# A minibinder for the HSA domain of helicase Swr1

The starting design is a 75-residue minibinder that lays its second helix along a helical stretch of the target, the HSA domain of *Aspergillus fumigatus* helicase Swr1.

Target sequence: PEQQEEPPQQYSHQDHLVAHALYFKKLLDQEHRRHRNTARLLAQWCADAWRKRNKRPEDILREQQEEVRVKRKQL

Starting design: MSKKEAEEAIKTLITLLKLIVELAKVSAEIDREYASADSDEDYDKLEKKLKKVSALWDQIESTAKFLIDILADAD

Co-folded model of the target and the binder:
Amino acid sequence: PEQQEEPPQQYSHQDHLVAHALYFKKLLDQEHRRHRNTARLLAQWCADAWRKRNKRPEDILREQQEEVRVKRKQL
Amino acid sequence: MSKKEAEEAIKTLITLLKLIVELAKVSAEIDREYASADSDEDYDKLEKKLKKVSALWDQIESTAKFLIDILADAD
């Protein structure tokens, strides 16, 4: 077989463009996934902060009593 | 909440709003330019803008977490 000759510039340029487009699509999809994950994290942070700020003494007591009950059952 | 804590929260909120506006602007630019991209130069420009989007999300995430912490810990 003959030594490889590069195809016409038209063909090689087209191959580079397709590869570049696919690479960008991958980067764009990664950013979209990142955006959804960030939204989920922010929602979690808000919920945790709100729960911490609004935790009432009776809720704390109930949790302590349930913890004791669970430990007795395990023993 | 102390006056100093309130001033910090307001400044942080303003920063967060500015970041969100800039993110929306760059995201719209990406959408328009992606729809008509047909050269390696076009995709190179899009990649630079996508890096800016990623940096904006980093700043938004940090700024939002900081604001949430201020508000959650306020007296």

At one end, binder Y34, Y43, L46, E47 and L50 gather around target F24. In the middle, binder D58 and E61 form salt bridges with target R34. Farther along, the binder passes target W45 and hydrogen-bonds through its backbone to target R53. All structures and outcomes here are computed, not measured.

Each step makes one swap in the current lead, the best design so far.

## Step 1: D40L

Binder D40, in helix 2, hydrogen-bonds to target H20. The predicted verdict on D40L is an equivalent binder, so the starting design remains the lead. Leucine rests against target L17 and H20, and this nonpolar contact may offset the lost hydrogen bond.

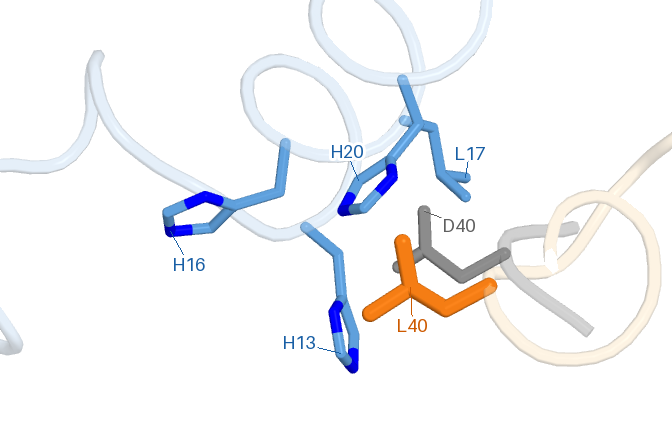
D40L, with the old side chain in gray, the new one in orange, and target H13, H16, L17 and H20 in blue. Each close-up shows one of several predicted models, with close polar atoms joined by dashes; only those that persist from model to model count as bonds in the text.

## Step 2: L50R

Binder L50 sits against target F24, L27, L28 and E31. With L50R in place, predicted binding falls, and leucine stays. The variant cannot be placed reliably, but a charged side chain plausibly suits this largely hydrophobic patch poorly.

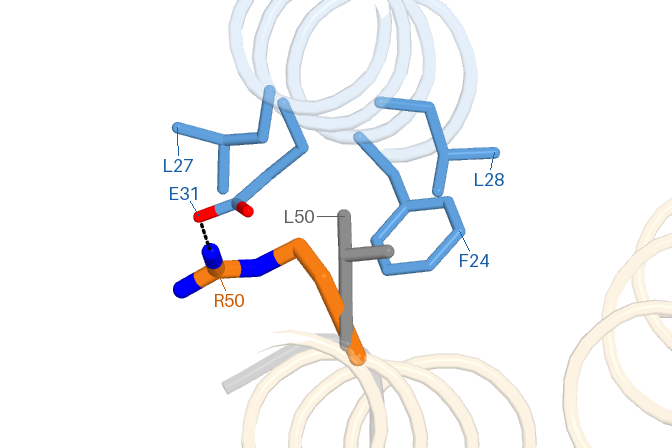
L50R beside target F24, L27, L28 and E31.

## Step 3: D40M

Methionine now replaces binder D40, the hydrogen-bond partner of target H20. Under D40M, computed affinity holds steady, and the lead is unchanged. Like leucine, methionine contacts target L17 and H20, apparently another even trade of polar contact for packing.

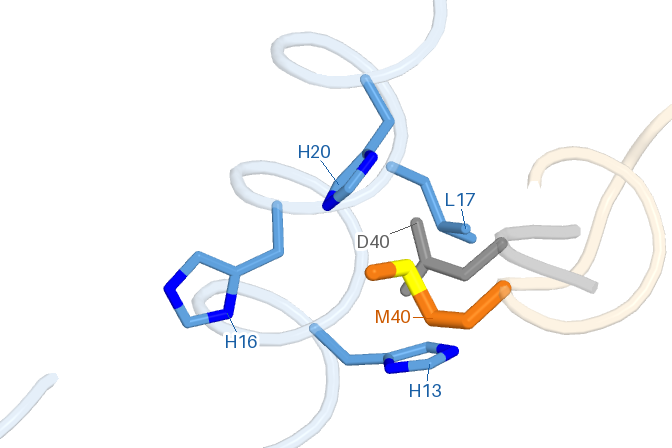
D40M near target H13, H16, L17 and H20.

## Step 4: E61H

Binder E61 pairs with target R34 and touches target T38 and W45. Adding E61H is expected to weaken binding, so it is dropped. Histidine meets target T38 and L42 but neither R34 nor W45. It may give up the salt bridge without enough packing in return.

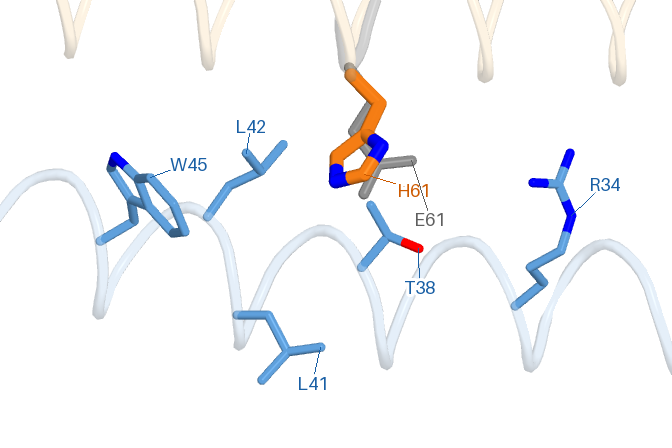
E61H with target R34, T38, L41, L42 and W45.

## Step 5: E47V

Binder E47 hydrogen-bonds to target H20 and lies across target Y23, F24 and L27. The E47V form is predicted to perform worse than the current lead and is set aside. Valine preserves the packing but cannot make the hydrogen bond, which suggests that glutamate's polar tip matters here.

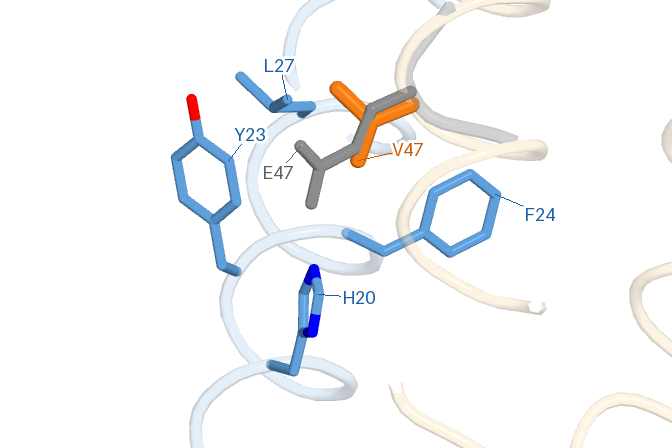
E47V facing target H20, Y23, F24 and L27.

## Step 6: L50I

This swap changes the branching of binder L50, which contacts target F24, L27, L28 and E31. L50I seems to leave modelled affinity intact, and the lead keeps leucine. Isoleucine reaches the same residues. Taken with L50R, this suggests that hydrophobic character matters more here than exact shape.

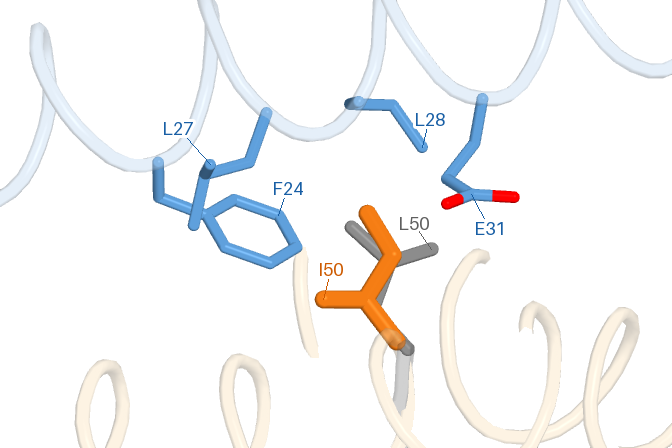
L50I against target F24, L27, L28 and E31.

## Step 7: A72W

Binder A72 touches target A49, and its backbone hydrogen-bonds to target R53. For A72W, the computed verdict is an equivalent binder, and alanine stays. Tryptophan covers target C46, A49, W50 and R53. However, binder positions 71 and 72 lose their backbone hydrogen bonds to R53, perhaps cancelling the gain.

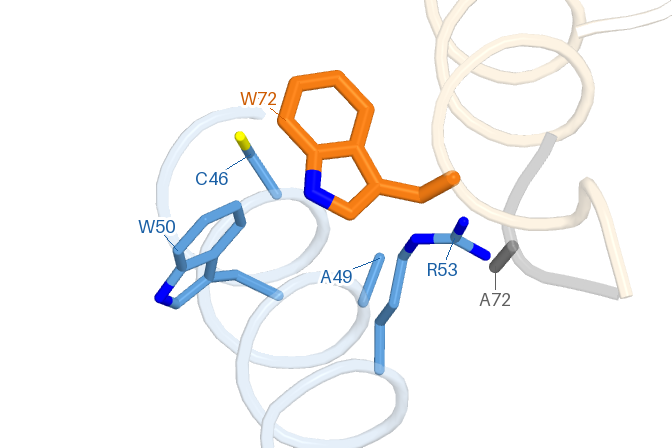
A72W alongside target C46, A49, W50 and R53.

## Step 8: L46I

Binder L46 leans on target F24. With L46I in place, predicted binding falls sharply, and the swap is discarded. No dependable bound arrangement emerges, so contacts cannot explain the drop. Branching next to the backbone may fit poorly at this site.

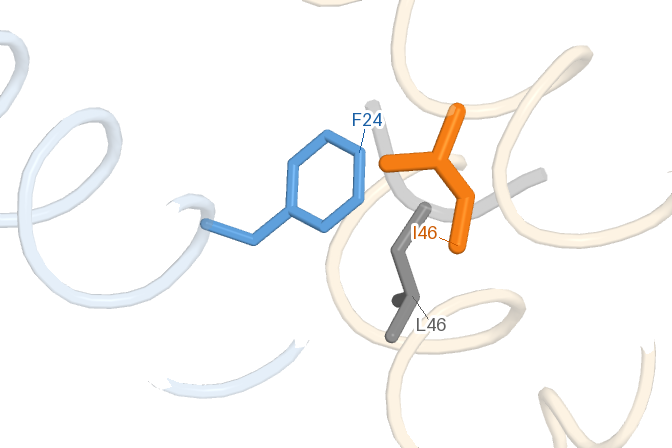
L46I next to target F24.

## Step 9: S27R

Binder S27, in helix 1, has no consistent contact with the target. Under S27R, predicted affinity goes up, and this variant becomes the current lead. Arginine forms a salt bridge with target E31 and a hydrogen bond with target H35. Its length and positive charge probably let it reach partners that serine cannot.

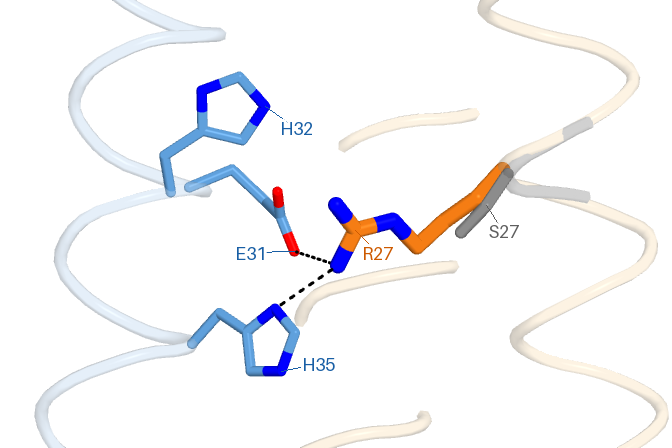
S27R with target E31, H32 and H35.

## Step 10: W57Y

In the current lead, binder W57 hydrogen-bonds to target E31 and rests on target R34, H35 and T38. Adding W57Y is expected to tighten binding, so it joins S27R in the lead. Tyrosine retains that packing, extends it to E31, and hydrogen-bonds to both E31 and H35. A smaller ring with a hydroxyl may suit this polar patch better.

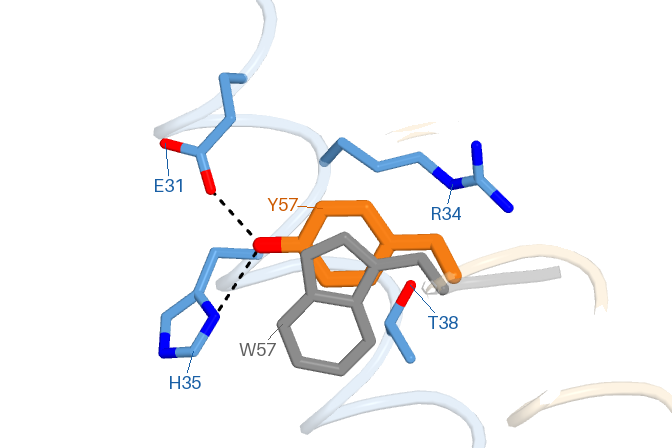
W57Y among target E31, R34, H35 and T38.

## Step 11: K65V

Binder K65 lies against target W45. The K65V form is predicted to perform far worse than the current lead, so lysine stays. The variant's position on the target is uncertain. Valine may be too short to cover the tryptophan ring as lysine's long carbon chain can, and it also favors helices less.

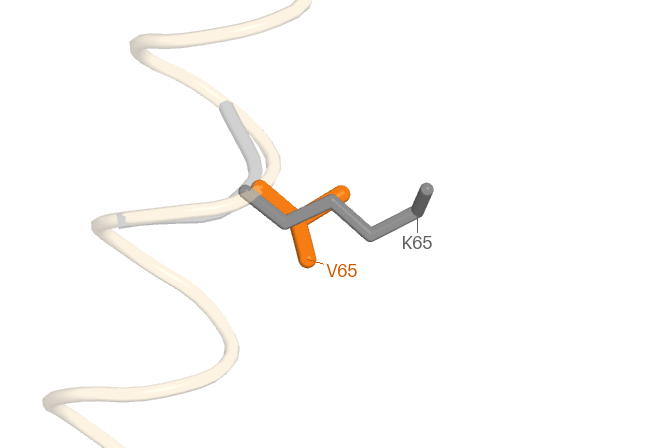
K65V, with the old binder laid onto the new pose and no target residue near enough to draw.

## Step 12: E61M

Binder E61 now pairs with target R34, hydrogen-bonds to target T38, and packs against T38 and neighboring L41. E61M seems to leave computed affinity intact and is not carried forward. Methionine spreads over target T38, L41, L42 and W45. This packing, broader than histidine's, may repay the lost polar contacts.

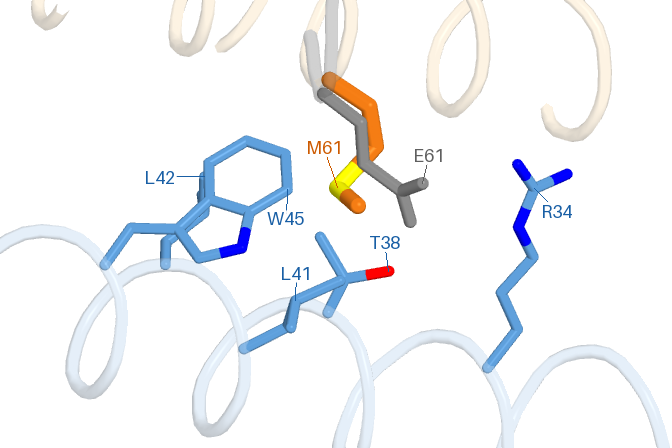
E61M beside target R34, T38, L41, L42 and W45.

## Step 13: D40Y

In the current lead, binder D40 hydrogen-bonds to target H16 and H20. The predicted verdict on D40Y is an equivalent binder, and the lead stands. Tyrosine hydrogen-bonds to target H13 and also touches target H16, L17 and H20. Losses elsewhere, including the bond from binder E47 to target H20, may balance these gains.

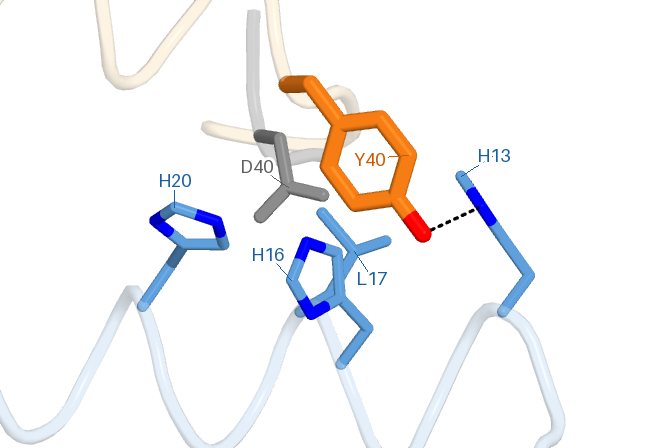
D40Y near target H13, H16, L17 and H20, with the old binder laid onto the new pose.

## Step 14: D40T

Threonine next replaces binder D40, the partner of target H16 and H20. With D40T in place, modelled binding stays level, and aspartate remains. Threonine only grazes target L17 and H20. Since every replacement tried here comes out about even, position 40 probably contributes little.

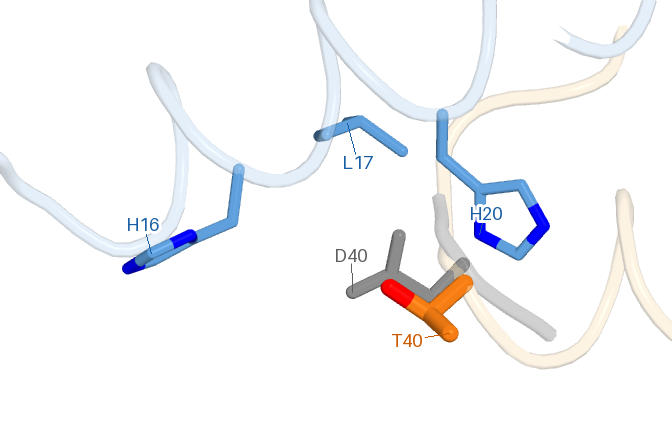
D40T with target H16, L17 and H20.

## Step 15: L46Y

This swap puts an aromatic ring in place of binder L46, which contacts target F24. Under L46Y, predicted affinity goes down steeply, and leucine is retained. The modelled complex is too uncertain to assign contacts. Together with L46I, the result suggests a need for leucine's particular shape.

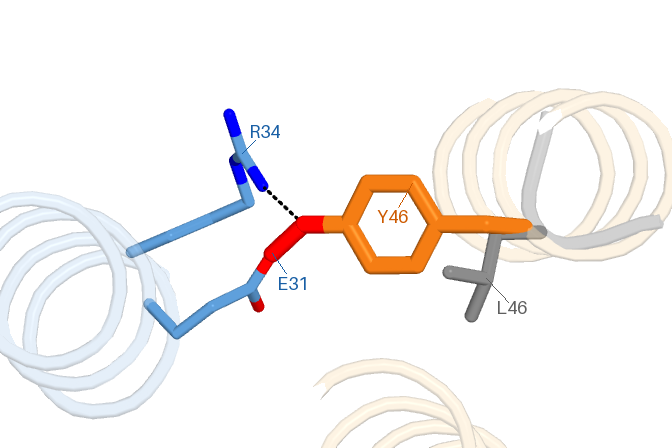
L46Y with target E31 and R34, the old binder overlaid on the new pose.

## Step 16: D73N

Binder D73, at the end of helix 2, forms a salt bridge with target K52 in the current lead. Adding D73N is expected to tighten binding, and the swap enters the lead. Asparagine makes no lasting contact with the target, so the contacts do not explain the gain.

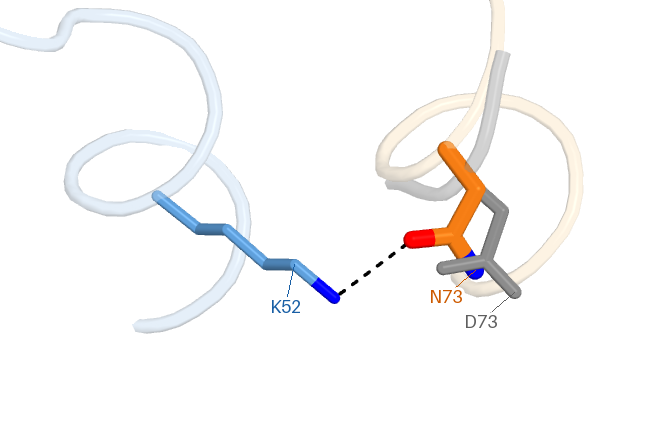
D73N near target K52.

## Step 17: A74Y

Binder A74, in the terminal loop, hydrogen-bonds through its backbone to target R53. The A74Y form is predicted to perform worse than the current lead and is left out. Tyrosine keeps that bond and adds packing and side-chain hydrogen bonding to R53, but binder L71 loses its backbone bond to the same arginine. The ring may disturb how R53 meets the helix end.

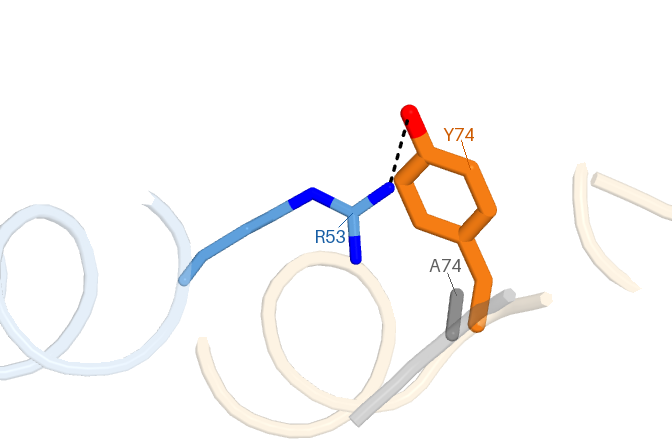
A74Y beside target R53.

## The final design

The best design carries S27R, W57Y and D73N. It is predicted to bind far better than the start, and its interface is modelled with moderate confidence.

Final sequence: MSKKEAEEAIKTLITLLKLIVELAKVRAEIDREYASADSDEDYDKLEKKLKKVSALYDQIESTAKFLIDILANAD

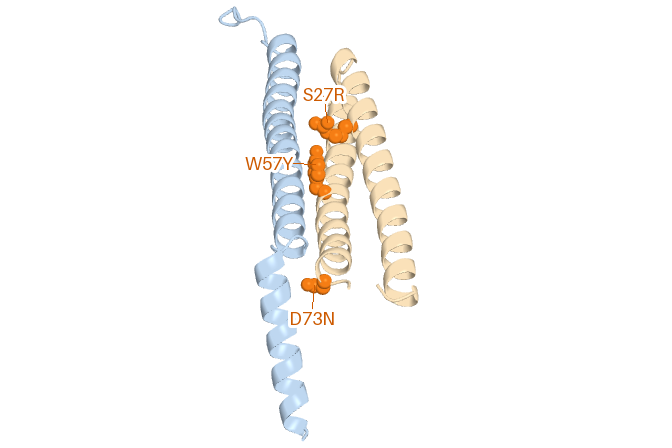
The whole final complex, with the target pale blue, the binder pale orange, and side chains that differ from the start as orange spheres.

## What this target wants from a binder

Around target F24, the predictions favor leucine at binder position 46, where isoleucine and tyrosine are both very costly. Position 50 takes leucine or isoleucine in preference to arginine, and position 47 does better with glutamate, which reaches target H20, than with valine.

At target E31 and H35, they favor polar side chains with reach: arginine at binder position 27 and tyrosine at 57. Position 61 accepts either glutamate's salt bridge or methionine's broad packing, while histidine does worse. Beside target W45, they strongly favor the long lysine at position 65 over valine.

Near the binder's C-terminus, they favor asparagine over aspartate at 73 and alanine over tyrosine at 74, with the backbone available to target R53. Larger side chains at binder positions 40 and 72 add contact but bring no predicted benefit.